# Reshaping a nanobody interface with 5-hydroxyisourate hydrolase

The starting design is a nanobody (VHH) modelled against 5-hydroxyisourate hydrolase, which it meets with its CDR3 loop and one face of its framework.

Target sequence: MAESRISTHVLDIAQGRPAQGMPITLEGQGLAGIWTVLGKSRTDMDGRSDDLYPANLRLQAGIYRLTFEVSTYFRSQNVTTFYPEVVVLFSLRDVTQPYHIPLLLSPFGYSTYRGS

Starting nanobody: QVQLQESGGGLVQAGGSLRLSCAASGRTISNYLMGWYRQAPGKEREFVATILSPANIHYADSVKGRFTISRDNAKNTVYLQMNSLKPEDTAVYYCAAIDVRGRYDRGGGGSSYFYWGQGTQVTVSS

Structure prediction before any mutation:
């Protein structure tokens, strides 16, 4: 079974649980630096998003970004955050590999990295 | 599944020190983000500290400079050294193993990437 080549999960480190219901947008950069939306998703009950773009879309090597709507998530919990959103820019060189890009999130800080 | 058991809690006077230990079994902790959380009566559980590696350690502002998290992967154990304790530090302290890899392990009763110990009580008298 083919899985998405770009995936993420969001963990709410301050509350010690996954961040459910966070809106996420995936974009690819094209000619002249123009960004194209490839898909939009919301994290599930485990904080995961494996459906960031249509399954029939062939990804090309290039520059991508994930935009996490952090303030929307925290506002639903009556929590004030420093971040209106978090944008993670990354390069996709080998389109045959999976790219898992988690977000470890608190209202005043975050970490991200390439997972396996 | 990783299973966690805390120890080292107890009663201590303000200004004192305690060292908590969290022994892990079932899985090695080398690939987990390890953390300490605490919950005082009537309050929500709050973050205390996390450690992934010596270069990736984070503390809550309320404990910076007083608490030190460390890990010994060979002993499969995480520690929290608590110095200059205050009455406000009184809480049940929980060890957490946080599965940050995520992509290949979606199941189980822990379900949400967080695996918790049973907690150890720390009481700081004024």
């Amino acid at each position: 079974m083919a899985e998405s080549r770009i995936s993420t999960h969001v963990l709410d480190i301050a509350q010690g649980r996954p961040a459910q219901g966070m809106p996420i947008t995936l974009e690819g950069q094209g000619l002249a630096g123009i960004w194209t939306v490839l898909g939009k998703s919301r994290t599930d009950m485990d904080g995961r998003s494996d459906d960031l773009y249509p399954a029939n879309l062939r990804l090309q090597a290039g520059i991508y970004r994930l935009t996490f709507e952090v303030s929307t998530y925290f506002r639903s919990q009556n929590v004030t955050t420093f971040y209106p959103e978090v944008v993670v820019l990354f390069s996709l060189r080998d389109v045959t590999q999976p790219y898992h890009i988690p977000l470890l999130l608190s209202p005043f800080g975050y970490s991200t990295y390439r997972g396996s | 599944q990783v299973q966690l058991q805390e120890s080292g809690g107890g009663l201590v006077q303000a200004g004192g020190s305690l060292r908590l230990s969290c022994a892990a079994s079932g899985r090695t902790i080398s690939n987990y983000l390890m953390g300490w959380y605490r919950q005082a009566p009537g309050k929500e559980r709050e973050f205390v500290a996390t450690i992934l590696s010596p270069a990736n350690i984070h503390y809550a502002d309320s404990v910076k400079g007083r608490f030190t998290i460390s890990r010994d992967n060979a002993k499969n154990t995480v520690y929290l050294q608590m110095n200059s304790l205050k009455p406000e530090d009184t809480a049940v302290y929980y060890c957490a193993a946080i599965d940050v890899r995520g992509r290949y392990d979606r199941g189980g009763g822990g379900s949400s990437y967080f695996y918790w110990g049973q907690g150890t009580q720390v009481t700081v008298s004024s």

Every structure and outcome here comes from computation, and none from measurement. Residues are numbered sequentially along each chain, without an antibody numbering scheme.

In the binder's CDR3, F114 lies against target L11, G16, R17 and P18, while binder Y113 covers target H9, L11, D46 and R48. Binder V100 meets target L104 and Y113, and binder R106 forms salt bridges with target D44 and D50. Framework residues Y37, F47 and W116 gather around target I13, A14 and G16.

Each mutant is built from the incumbent, the best design so far, and compared with it. Substitutions always refer to the binder.

## 1. R103I, R106S and S111V

The predicted effect of R103I, R106S and S111V on binding is neutral, so the incumbent stays. In CDR3, positions 103 and 111 only graze the target before and after, while S106 gives up the salt bridges to target D44 and D50. Those bridges may be worth little, as is common for charge pairs exposed to water.

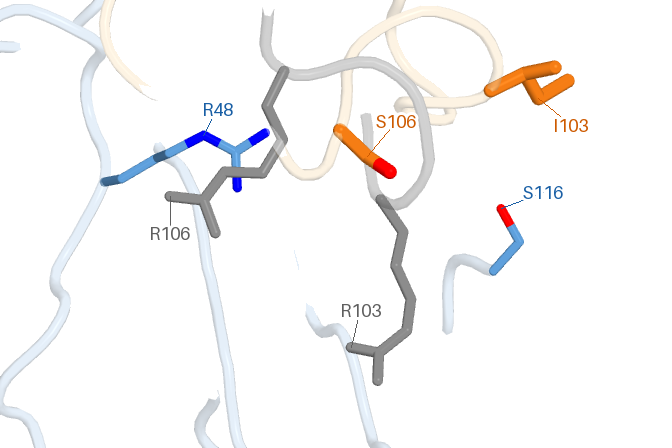
R103I and R106S near target R48 and S116, with the old binder laid onto the new pose, old side chains gray, new ones orange and target residues blue. Dashes in these pictures mark polar contacts in a single prediction; the text follows the consensus of the predictions, so the two can differ.

## 2. R101L and G102L

In the R101L and G102L mutant, predicted recognition of the target is poorer than in the incumbent. Binder R101 originally skims the surface, and the G102 backbone hydrogen-bonds to target R48. The mutant cannot be placed reliably, so its contacts are unknown and neither leucine can be singled out.

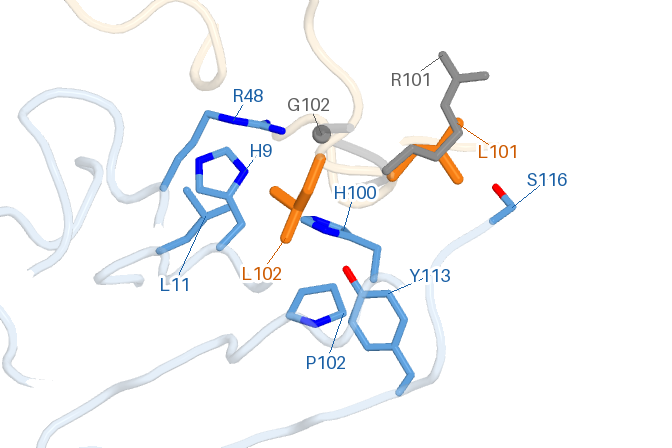
G102L and R101L beside target H9, R48, H100 and S116.

## 3. F114V

My read on F114V is a probable loss in predicted affinity. The CDR3 phenylalanine spans target L11, G16, R17 and P18, and with valine no dependable pose emerges. A short, branched side chain probably cannot cover the same patch as a flat ring.

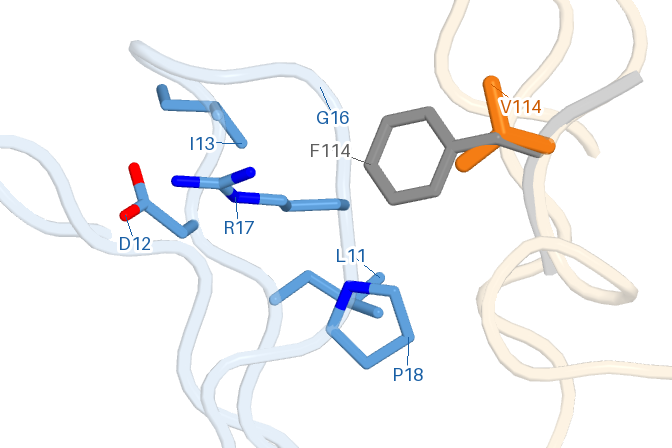
F114V against target L11, G16, R17 and P18.

## 4. R101E and R106G

Judged against the incumbent, the computed effect of R101E and R106G is neutral, and neither is kept. Binder position 101 remains peripheral despite the charge reversal, and G106 makes no lasting contact. Again, the salt bridges to target D44 and D50 appear dispensable.

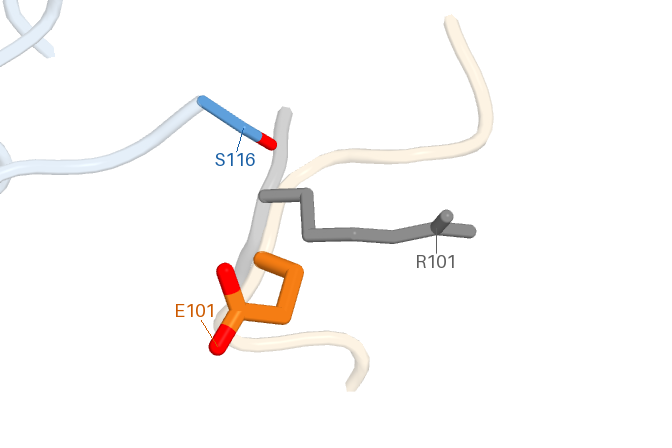
R101E near target S116.

## 5. I98E

With I98E, modelled recognition falls below the incumbent's. This CDR3 isoleucine lightly touches target L11 and I13, whereas the mutant has no well-defined placement. A likely cost is stripping water from a carboxylate beside hydrophobic side chains.

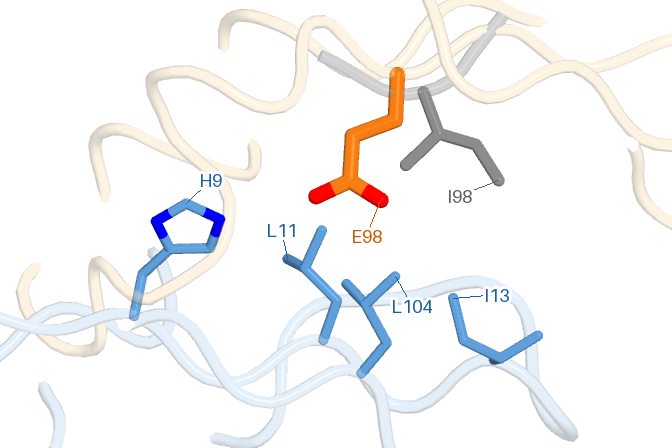
I98E laid onto the earlier pose, near target H9, L11, I13 and L104.

## 6. G102T and Y113W

G102T with Y113W probably costs affinity, going by the prediction. Binder G102 and Y113 both hydrogen-bond to target R48, and the tyrosine also rests on target H9, L11 and D46. The mutant's pose is uncertain, and added bulk at either position could be responsible.

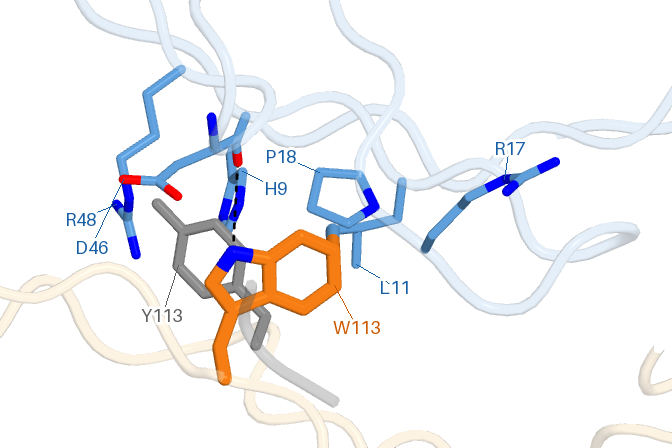
Y113W among target H9, L11, D46 and R48.

## 7. R101F, R106W and F114K

The expected effect of R101F, R106W and F114K is a reduction in binding. No trustworthy pose remains to compare. Binder positions 101 and 106 tolerate other changes, so suspicion falls on placing lysine where F114 covers target L11 and P18, though this mutant does not isolate it.

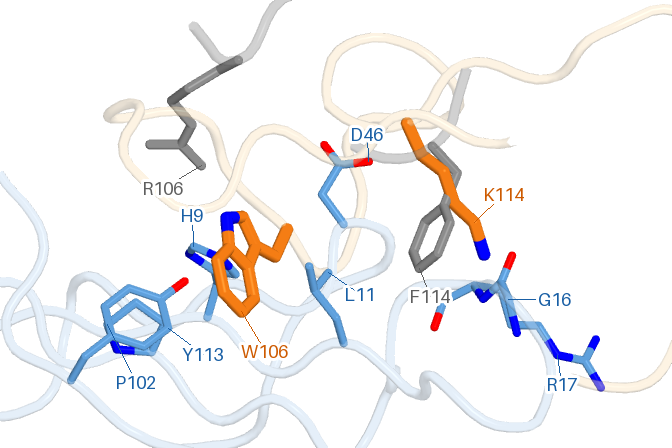
R106W and F114K laid onto the earlier pose, with target L11, G16, R17 and D46.

## 8. L33R and G102H

The L33R and G102H mutant is predicted to recognize the target less well than the incumbent. L33, in CDR1, brushes target I13 and L104, while binder G102 bonds to target R48 through its backbone. Charge beside a hydrophobic patch or crowding in the loop could hurt, but the new placement is too uncertain to tell.

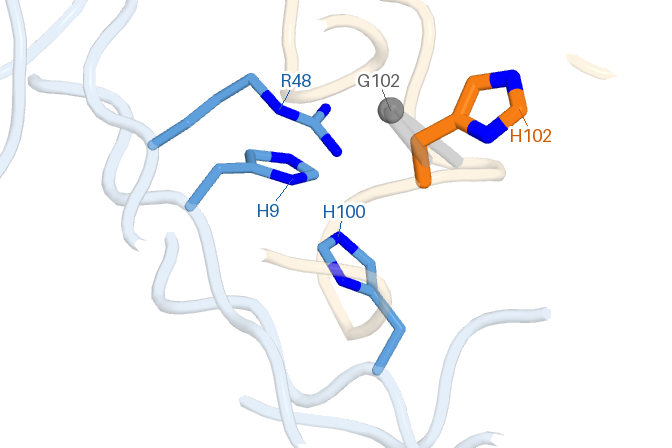
G102H laid onto the earlier pose, near target H9, R48 and H100.

## 9. R103L

For R103L, the prediction suggests a loss in affinity. Binder R103 has only glancing contact with target R48 and S116, yet the mutant finds no convincing pose. The contacts do not explain this, especially as isoleucine is tolerated here in mutant 1.

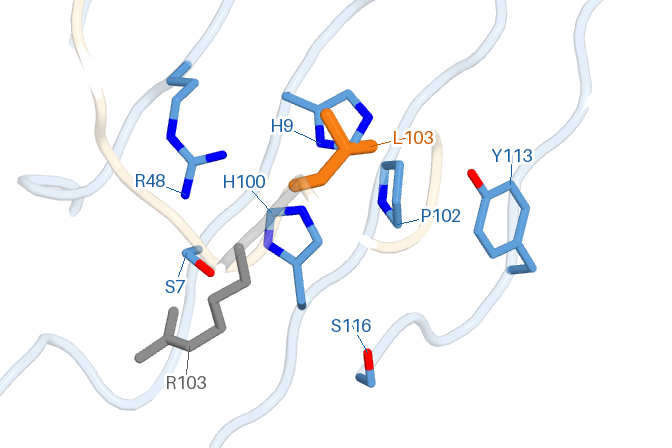
R103L laid onto the earlier pose, with target R48, H100 and S116.

## 10. F114Q

Relative to the incumbent, F114Q reduces predicted binding. The ring over target L11, G16, R17 and P18 is gone, and the new pose is unresolved. Since polar glutamine and small, nonpolar valine both fall short, this patch seems to prefer a broad hydrophobic face.

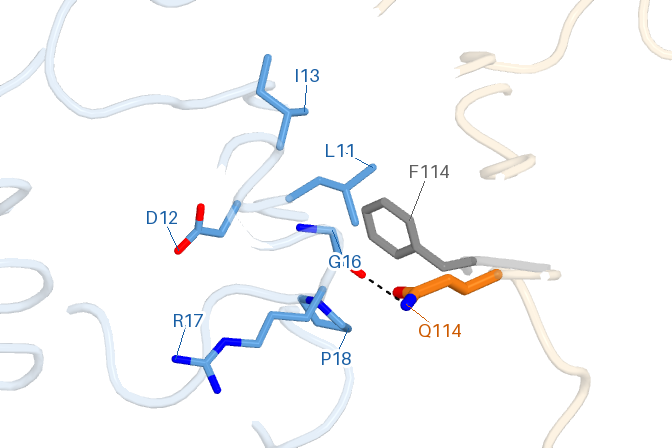
F114Q against target L11, G16, R17 and P18.

## 11. V100A

In the V100A mutant, computed recognition is poorer than in the incumbent. The CDR3 valine nestles against target L104 and Y113, and its backbone hydrogen-bonds to that tyrosine. Alanine yields no reliable placement, perhaps because it offers too little nonpolar surface.

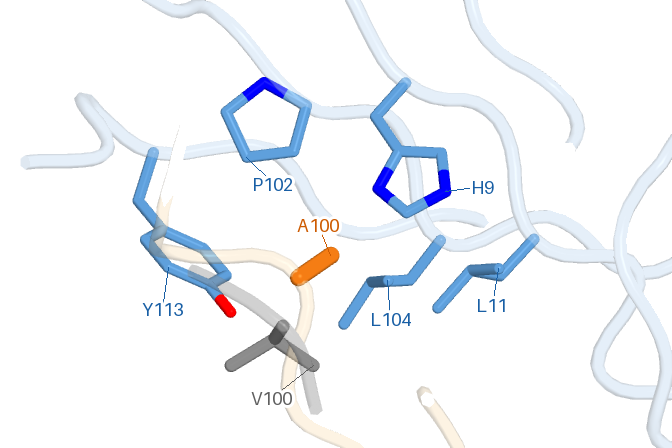
V100A near target L11, L104 and Y113.

## 12. V100L

I read V100L as a probable loss in modelled affinity. Valine's contacts with target L104 and Y113 again give way to an uncertain pose. With smaller and larger side chains both doing worse, this arrangement appears to depend on valine's shape as well as its hydrophobicity.

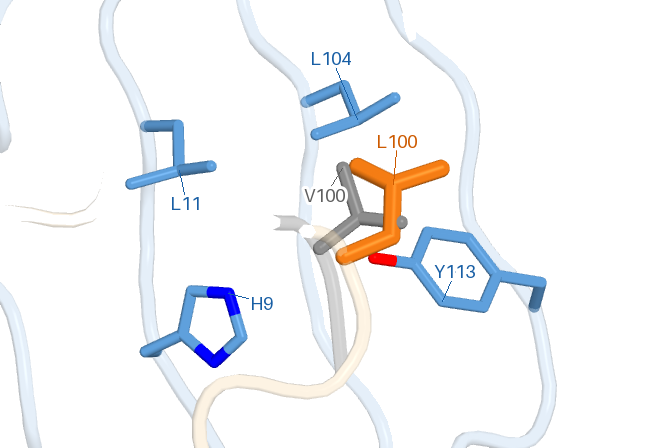
V100L near target H9, L11, L104 and Y113.

## 13. N56I

The predicted effect of N56I on binding is an improvement, making this the new incumbent. The CDR2 asparagine has no persistent contact, whereas isoleucine leans on target Y113, whose ring plausibly suits a nonpolar partner.

The pose also shifts. Binder L52 joins in at target Y113, binder L33 settles on target L104, and binder H58 hydrogen-bonds to target S111. Meanwhile, binder V100 loses its hold on target L104 and Y113, so lessons from the earlier pose may no longer apply.

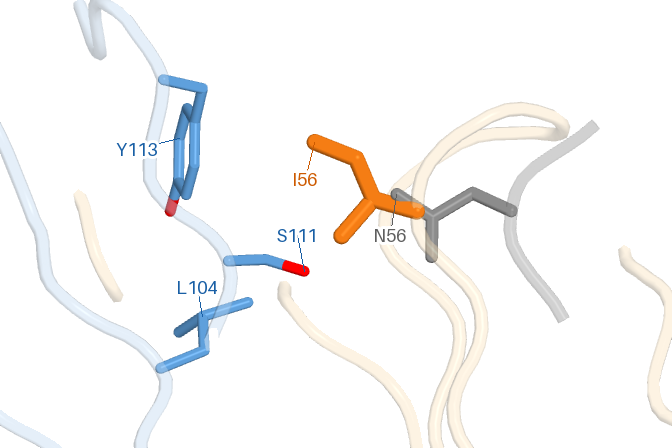
N56I with target L104, S111 and Y113.

## 14. I98V, G102P and R103N

With I98V, G102P and R103N, predicted recognition is greatly improved over the incumbent, and all three carry forward. Binder V98 keeps the contact that isoleucine makes with target L11 in the shifted pose. Binder P102 trades a backbone hydrogen bond with target S116 for packing against target H100. Binder N103 replaces a salt bridge to target D50 with a hydrogen bond and close contact.

Elsewhere, binder S112 gains a hydrogen bond to target R48, and binder D105 leaves target S116. Proline may stiffen CDR3 in a useful shape, but no single substitution can take the credit.

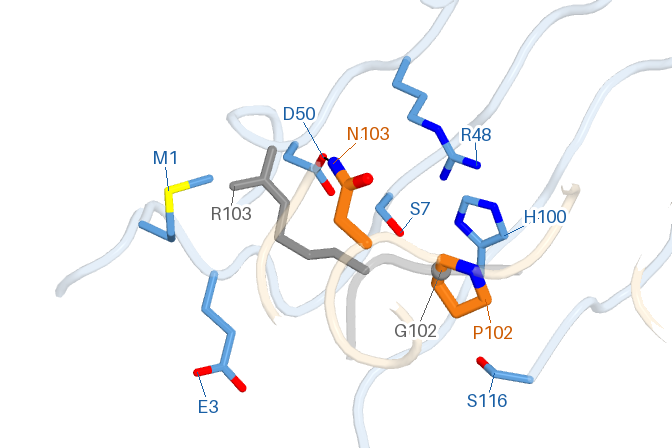
R103N and G102P among target R48, D50, H100 and S116.

## 15. S112T

S112T probably makes no real difference to predicted affinity, and serine stays. Threonine preserves this CDR3 position's hydrogen bonds to target D46 and R48, although the packing against D46 is lost. Its extra methyl group seems to add nothing useful.

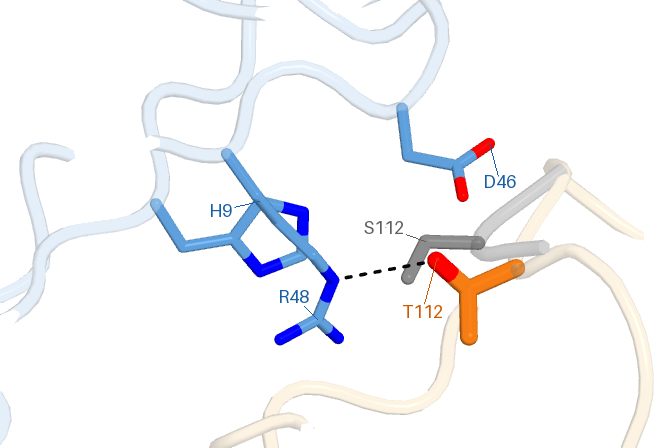
S112T beside target H9, D46 and R48.

## 16. L33I and T50V

The computed effect of L33I and T50V is a reduction in binding, so the incumbent stands. Binder I33 still meets target L104, and V50 in CDR2 presses on target I13, which threonine only grazes. Binder H58 also gains contact with target I13, Y110 and S111. These contacts do not explain the decline, a reminder that more contact need not mean a better design.

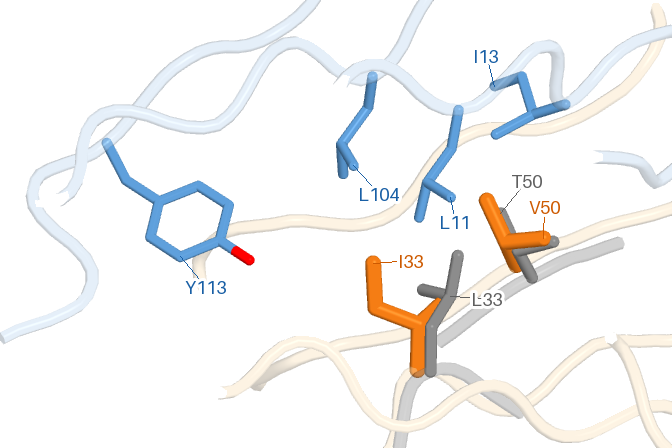
L33I and T50V near target L11, I13, L104 and Y113.

## 17. N103R and Y104F

In the N103R and Y104F mutant, modelled recognition improves on the incumbent, and both substitutions are kept. Where binder N103 engages target D50, the restored arginine forms salt bridges with target D44, D46 and D50. That acidic cluster may offset the like charge of nearby target R48.

Binder F104 loses the tyrosine's hydrogen bond to target S116, but its packing extends from target P98 to Y99, H100 and S116. Binder G109 gains a backbone hydrogen bond to target R48, and binder S112 reaches target H9 and P18. Either substitution, or both, could drive the gain.

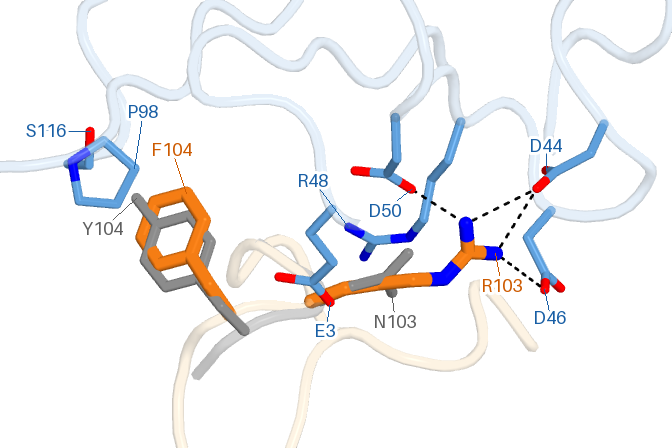
Y104F and N103R with target D44, D46, R48, D50, P98 and S116.

## 18. R103Y and S112N

My read on R103Y with S112N is probably a large loss in predicted affinity, and the incumbent stays. Tyrosine cannot reproduce the arginine's salt bridges, and asparagine may fit poorly where binder S112 hydrogen-bonds to target H9, D46 and R48. The mutant has no credible pose, and the two effects cannot be separated.

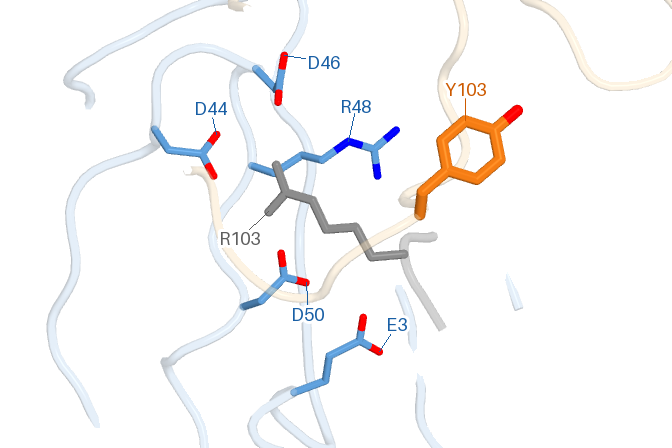
R103Y laid onto the earlier pose, near target D44, D46, R48 and D50.

## The resulting design and what the target favors

Mutant 17 is the best overall and ranks far above the start, with moderate confidence in its predicted interface. It carries N56I, I98V, G102P and Y104F, with position 103 back at arginine.

Final nanobody: QVQLQESGGGLVQAGGSLRLSCAASGRTISNYLMGWYRQAPGKEREFVATILSPAIIHYADSVKGRFTISRDNAKNTVYLQMNSLKPEDTAVYYCAAVDVRPRFDRGGGGSSYFYWGQGTQVTVSS

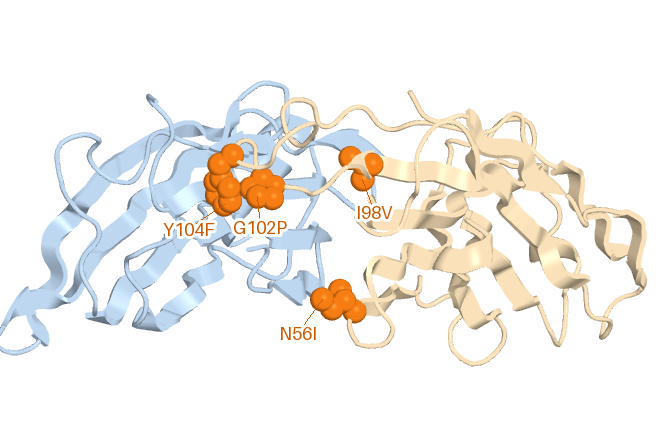
The whole final complex, with the target pale blue, the binder pale orange and side chains that differ from the start as orange spheres.

The predictions favor a broad aromatic side chain at binder position 114, over target L11 and G16 to P18, with framework Y37, F47 and W116 alongside. They also favor a hydrophobic side chain at binder position 56 against target Y113, the only gain traced to a single substitution.

Elsewhere in CDR3, the support comes mostly from combinations. The favored binder has a compact nonpolar residue at 98, proline at 102 against target H100, and phenylalanine at 104 beside target P98. Arginine at 103 suits the target's acidic cluster, although asparagine also serves in a highly ranked design. Serine or threonine at 112 supplies hydrogen bonds to target D46 and R48.

The predictions disfavor small or polar replacements for binder F114, a negative charge at 98, and the pairs L33I with T50V and R103Y with S112N. In the starting pose, they also argue against leucine at 103 or resizing V100, while binder positions 101 and 106 leave more room for change.